The target is an ArsR family transcriptional regulator from Actinomycetes.

Target sequence: MVTFVPEPRAQYGVPAPPFGRTALTSDRAERLSEVLKALAHPIRLQLVSLVANSPDGEACVCTISAGFAVSGPTISHHLRKLREAGVLVCERRGTWIYYRAVPGVLEPLISALTASASV

Starting binder: SNDEIQRLYSILYKFEMAYDKIKDSGKSSSEVLEEAKQLRDQLKKKYPDNKEDIQEKFKLLISS

This is the structural model for those sequences.
């Protein structure tokens, strides 16, 4: 699975075009659609928010599970969907399991779907 | 307890990884389901205190 990488700003005095230079290609639209599908659930939005706002953008599974009144398999299911879409990564540290928010995953989505702000 | 939570999620993560390996092996849908049932039953036997959670995870895996 390929993670979403934002395009770099121009290196010279010529400004980069806003929001990725062109309209979305079908390949980029397909990848962004998978991210949106993974985020289109209230529990998954809450999971991403919890992890991303945790120290260093990561949380152990104990912290994650304590924030929700649903079963362990249900949380595991939602974390899997977020991991498969590249929104979170899972890291094992000995017997501990951590989830970390992938930085910049939403930046291309926001850029593609919002009007340019004047600088 | 934190140790019990960690053990549960470790079991569920192992189930996910083994299931993905079965799915990605090129097997038919019926073969994938049969092997997933065998994996579920092996995990229930190995982790009897987690049988209900393993069964719930199985249902979620095969429905997605």
């Amino acid at each position: 699975m390929v993670t979403f990488v934002p395009e770099p700003r121009a290196q010279y005095g010529v400004p980069a075009p806003p929001f990725g230079r062109t309209a979305l290609t079908s390949d980029r639209a397909e990848r962004l659609s998978e991210v949106l599908k993974a985020l289109a659930h209230p529990i998954r939005l809450q999971l991403v928010s919890l992890v991303a706002n945790s120290p260093d953008g990561e949380a152990c599974v104990c912290t994650i599970s304590a924030g929700f009144a649903v079963s362990g398999p249900t949380i595991s299911h939602h974390l899997r969907k977020l991991r498969e879409a590249g929104v979170l990564v899972c890291e094992r540290r000995g017997t501990w399991i951590y989830y970390r928010a992938v930085p910049g995953v939403l930046e291309p989505l926001i850029s593609a779907l919002t009007a340019s702000a004047s600088v | 307890s934190n140790d019990e939570i960690q053990r549960l999620y470790s079991i569920l993560y192992k189930f996910e990884m083994a299931y993905d390996k079965i799915k990605d092996s090129g097997k038919s849908s019926s073969e994938v389901l049969e092997e997933a049932k065998q994996l579920r039953d092996q995990l229930k036997k190995k982790y009897p205190d987690n049988k209900e959670d393993i069964q719930e995870k199985f249902k979620l895996l095969i429905s997605s």

Every structure and binding outcome here comes from a prediction, and none is measured.

Problem: What does the first trial, E16→Y/E56→F/K57→S in the binder, do to the strength of the complex?

Solution: It is predicted to weaken it greatly, so the starting design remains the current lead. There, E16 on binder helix 1 forms a salt bridge with target R83, while E56 and K57 on helix 3 hydrogen-bond to target S71, T74 and S76. Two aromatic rings and a short serine probably cannot reproduce that polar network, but the variant has no reliable pose to confirm this.

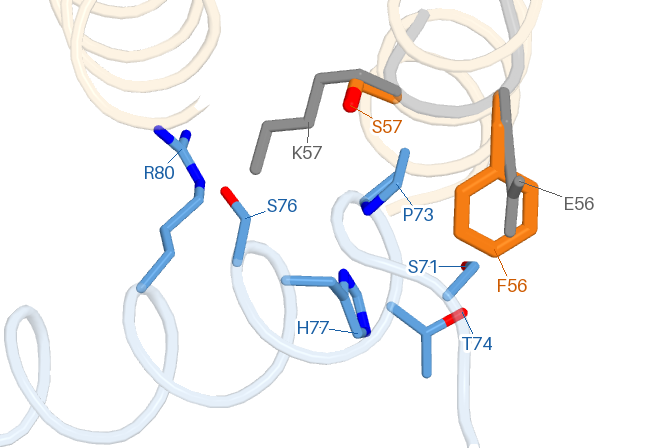
E56→F/K57→S overlaid on the starting pose near target S71, T74 and S76, with old side chains gray, new ones orange and target residues blue. Here and below, any dashes link polar atoms that lie close in one sampled model; the text follows the consensus of the predictions, so the two can differ.

Problem: How does S10→Y/Y13→W compare with the current lead?

Solution: It is predicted to outperform it, and both swaps carry forward. On helix 1, position 10 trades a hydrogen bond to target R92 for packing against R92 and T95. Position 13 keeps R92 and exchanges target C90 for I97. Broad rings suit arginine's flat, charged end, which may explain the gain, though neither swap is tested alone. Elsewhere, binder D20 gains a salt bridge to target R83, and E16 loses a hydrogen bond to target S76.

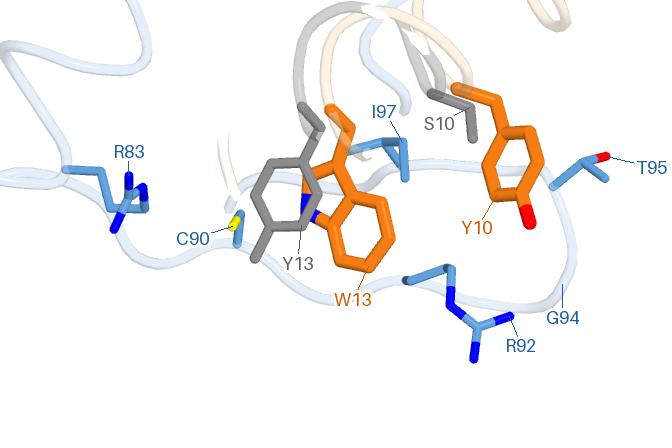
S10→Y/Y13→W beside target C90, R92, T95 and I97.

Problem: Is it true that Y9→W/Y10→W/L60→V would leave binding unaffected?

Solution: No, predicted binding drops sharply. In the current lead, Y9 on helix 1 nestles among target V61, S65, G72, I75 and S76, and L60 on helix 3 rests against target P73 and H77. Tryptophan may crowd position 9 or 10, and valine may fall short at 60. With no dependable pose, these remain inferences.

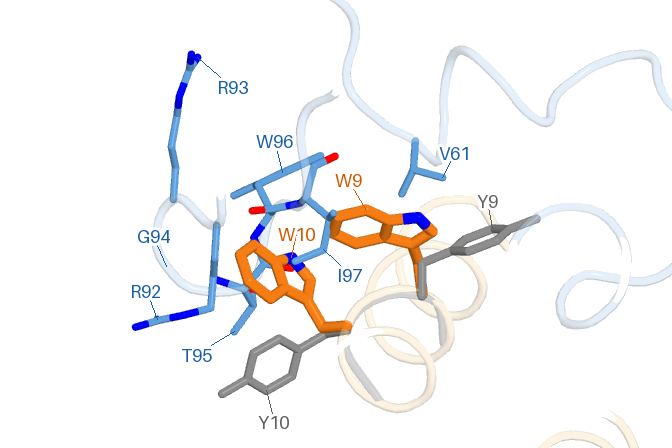
Y9→W/Y10→W overlaid on the lead's pose near target V61, R92 and T95.

Problem: What does L12→V/D20→F do to the strength of the complex?

Solution: It weakens the modelled complex severely, leaving the binder's placement uncertain. Both positions lie on helix 1, where L12 covers target P73 and S76, and D20 pairs with target R80 and R83. Valine has less reach and suits a helix less well, while phenylalanine cannot form salt bridges. Either could be costly.

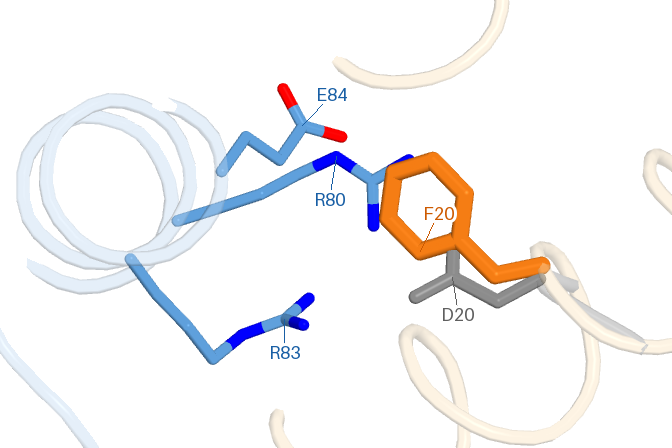
D20→F overlaid on the lead's pose near target R80, R83 and E84.

Problem: How does L12→E/L61→Q fare against the current lead?

Solution: It is expected to do far worse, and no trustworthy pose emerges. Both leucines supply nonpolar contact, L12 against target P73 and S76, and L61, on helix 3, against target R80. A charge buried beside a proline ring is a plausible liability, although the glutamine may contribute too.

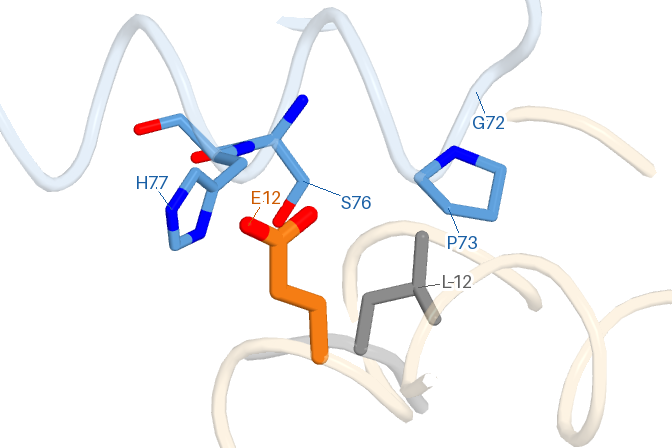
L12→E overlaid on the lead's pose near target P73 and S76.

Problem: Would D20→E/D53→N leave binding unaffected?

Solution: No, computed binding falls steeply. Position 20 keeps its charge but lengthens beside target R80 and R83. Position 53, which touches target P73 from helix 3, keeps its size but loses its charge. The old contacts do not explain so large a loss, and the new ones cannot be resolved.

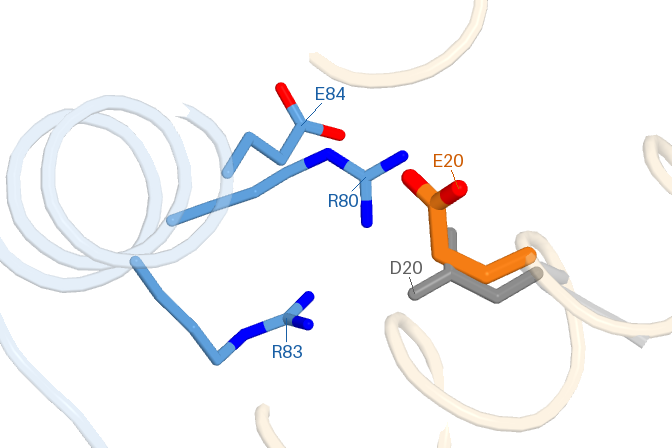
D20→E overlaid on the lead's pose near target R80, R83 and E84.

Problem: What does Y10→E/E16→Y/L61→R do to the strength of the complex?

Solution: The prediction is a much weaker complex with no settled pose. The swaps remove the ring lying on target R92 and T95, take away E16's salt bridges to target R80 and R83, and put a positive charge where L61 meets R80. A poorer charge match with these arginines is one likely cause.

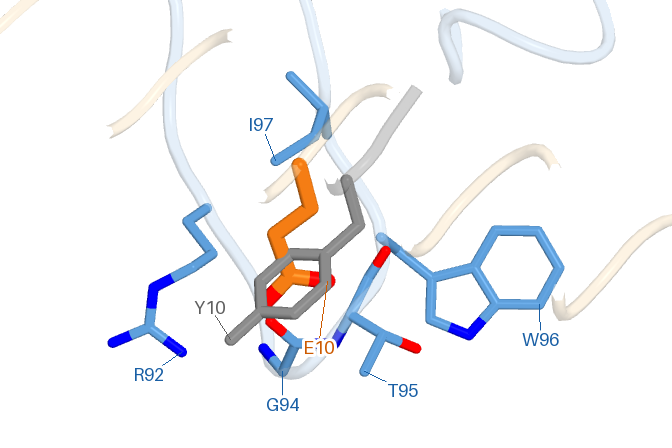
Y10→E overlaid on the lead's pose near target R92 and T95.

Problem: How does D20→E/E56→D/L61→E measure up to the current lead?

Solution: It probably matches it in predicted binding, and the swaps are not kept. E20 holds target R83 but lets go of R80. The shorter D56 still touches target P73 but loses the hydrogen bonds to S71 and T74. Meanwhile E61 adds a salt bridge to target R80 and a hydrogen bond to H77, so gains and losses seem to cancel. Glutamate at 20 is thus tolerable in this company, which casts some suspicion on the earlier D53→N.

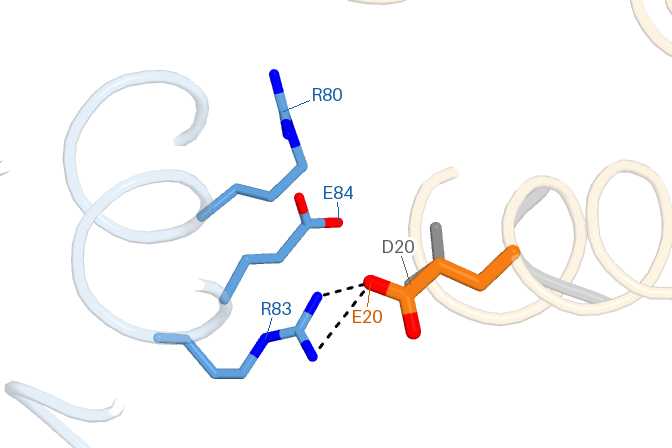
D20→E beside target R80, R83 and E84.

Problem: Is it true that Y9→F/E56→L would make no difference to binding?

Solution: No, binding is predicted to drop heavily, with no credible pose. Phenylalanine lacks the hydroxyl that Y9 carries into a site lined partly by target S65 and S76. Leucine cannot hydrogen-bond to target S71 and T74, though the previous trial survives losing those bonds. The missing hydroxyl or the missing charge may matter more.

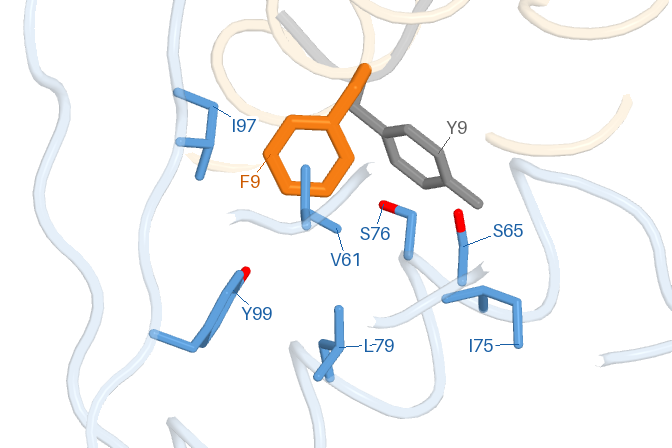
Y9→F overlaid on the lead's pose near target V61, S65, I75 and S76.

Problem: What does N2→S/Q6→R/E16→D, all on helix 1, do to the strength of the complex?

Solution: It is predicted to strengthen it, and this variant becomes the current lead. Position 2 has no lasting target contact before or after. R6, like the glutamine it replaces, hydrogen-bonds to target T95 and lies against W96. D16 gives up target R83 but keeps its salt bridge to R80 and adds a backbone hydrogen bond with it. Binder Y19 now also leans on R80. A snugger fit around that arginine may be the benefit, but no swap is isolated.

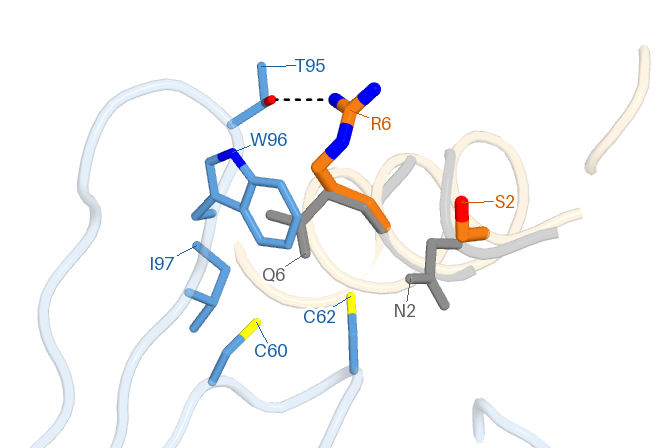
N2→S/Q6→R near target C62, T95 and W96.

Problem: How does D16→W/E56→Y/S64→N compare with the current lead?

Solution: It is expected to fall far behind, and its pose is unresolved. Bulky rings replace the acid paired with target R80 and the acid bonded to target S71 and T74, probably bringing crowding as well as lost charge. S64, in the binder's tail, only grazes target H77 and seems a less likely cause.

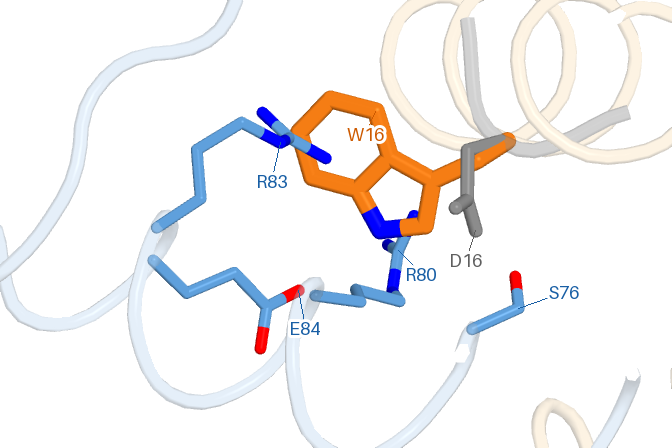
D16→W overlaid on the lead's pose near target R80 and R83.

Problem: Would binding be unchanged by D20→S/K57→L/L60→K?

Solution: No, modelled binding declines drastically. Serine cannot keep D20's salt bridges to target R80 and R83, and leucine cannot keep K57's hydrogen bond to target S76. Lysine puts a charge where L60 covers target P73 and H77. Each is a plausible cost, and no firm pose separates them.

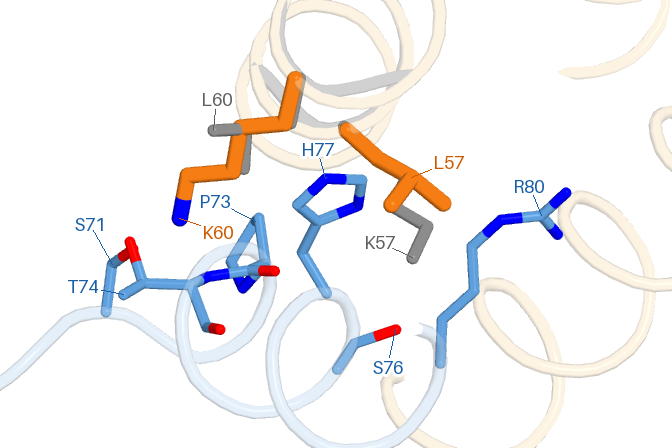
K57→L/L60→K overlaid on the lead's pose near target P73, S76 and H77.

Problem: What does R6→Y/Y19→L/L60→V do to the strength of the complex?

Solution: It greatly weakens the predicted complex, leaving no clear pose. A stiff ring replaces the flexible R6 beside target T95 and W96, and helix 1 loses the Y19 ring against target R80. Valine again shortens the side chain facing target P73 and H77. Both variants carrying L60→V do badly, which is suggestive, but each has other swaps.

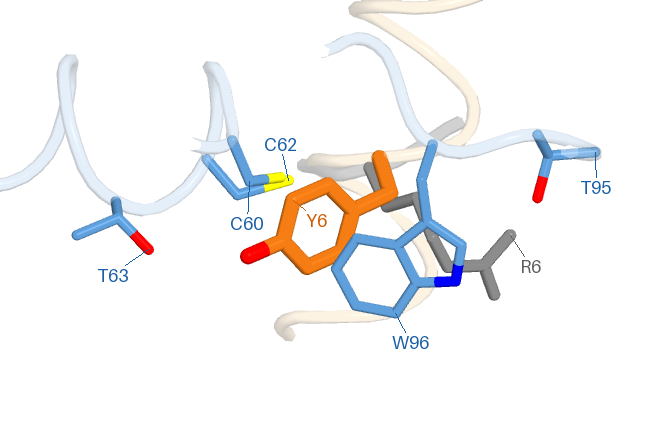
R6→Y overlaid on the lead's pose near target T95 and W96.

Problem: How does Y9→F/L12→I/L60→M stand against the current lead?

Solution: It is predicted to underperform by a wide margin. These conservative swaps all fall on the target's stretch from G72 to H77, with L12 and L60 both touching P73. That surface may demand precise shapes, or Y9's hydroxyl may again be missed. The pose is too uncertain to say.

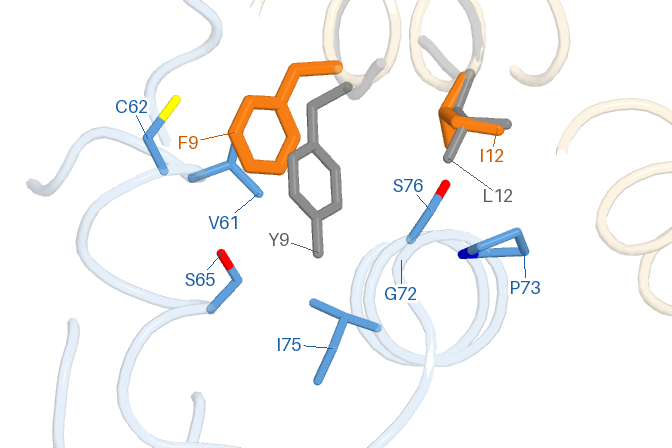
Y9→F/L12→I overlaid on the lead's pose near target G72, P73, I75 and S76.

Problem: Is it true that D16→E/D53→I would leave binding as it is?

Solution: No, expected binding drops a long way, and the binder finds no definite position. Glutamate at 16 pairs with target R80 in earlier leads, so it seems an incomplete explanation. Suspicion falls on replacing D53 beside target P73, as both variants that change it fare poorly, though its modest contact does not reveal why.

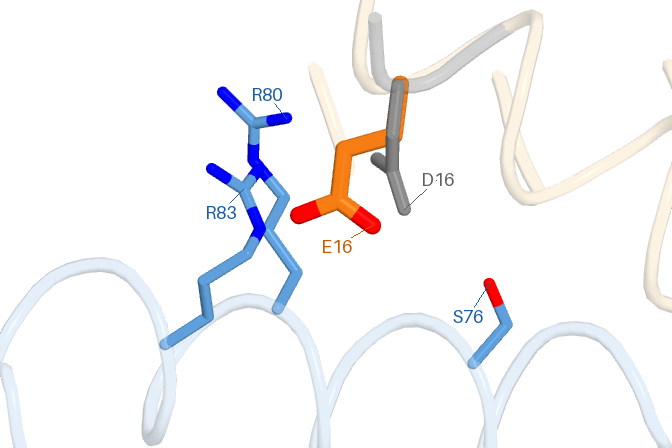
D16→E overlaid on the lead's pose near target S76, R80 and R83.

Problem: What does Y9→H/E56→G do to the strength of the complex?

Solution: It weakens the computed complex markedly, with no convincing pose. Histidine is smaller and more polar than tyrosine, so it may underfill the site by target V61 and I75. Glycine removes the side chain that meets target S71, P73 and T74, and may also loosen helix 3.

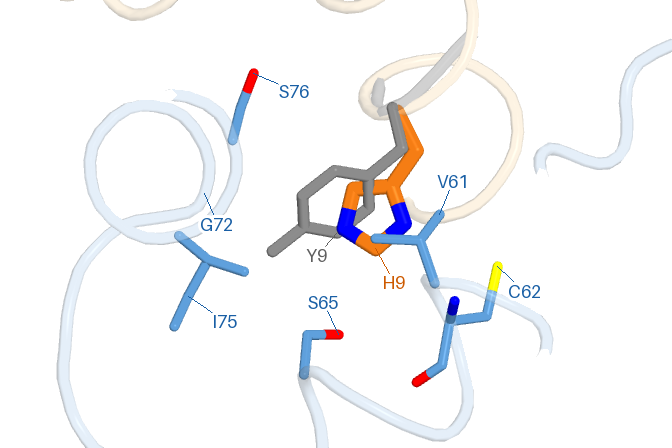
Y9→H overlaid on the lead's pose near target V61, S65 and I75.

Problem: How does W13→L/S64→A compare with the current lead?

Solution: It is predicted to be far worse, again without a reliable pose. W13 spreads across target R92 and I97, whereas S64 hardly reaches target H77. Since tyrosine at 13 also supports a bound pose, losing the aromatic face is the likelier cause.

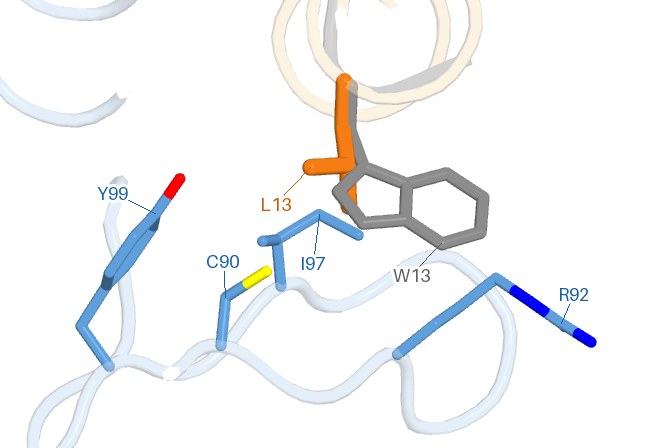
W13→L overlaid on the lead's pose near target R92 and I97.

The best design overall carries N2→S/Q6→R/S10→Y/Y13→W/E16→D. It is predicted to bind better than the starting design, and its interface is modelled with confidence.

Final binder: SSDEIRRLYYILWKFDMAYDKIKDSGKSSSEVLEEAKQLRDQLKKKYPDNKEDIQEKFKLLISS

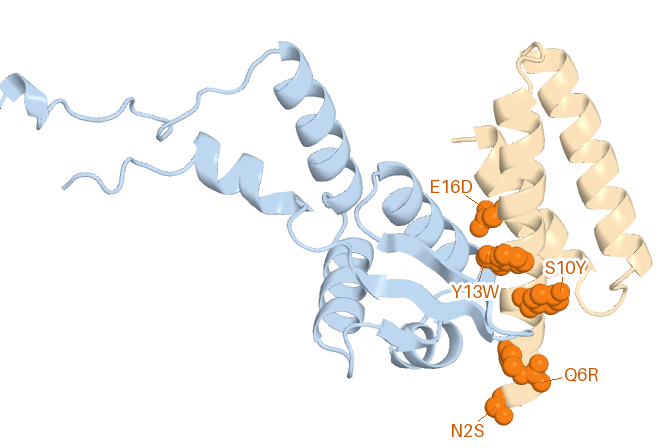
The whole final complex, with the target pale blue, the binder pale orange and side chains that differ from the start as orange spheres.

What does this target want? On binder helix 1, the predictions favor tyrosine at 9 among target V61, S65 and I75, aromatic rings at 10 and 13 against target R92, and a long polar side chain at 6 by target T95 and W96. They favor acids at 16 and 20 for target R80 and R83, with Y19 alongside. Around target P73, they favor leucines at 12 and 60, aspartate at 53 and an acid at 56, with K57 reaching target S76. Position 61 can meet target R80 with leucine or, in the one combination tried, glutamate.

The predictions disfavor replacing those acids with rings or other uncharged side chains, reshaping or charging the leucines at 12 and 60, and altering Y9 even subtly. Every trial combines swaps, so these preferences are inferred from patterns across the variants.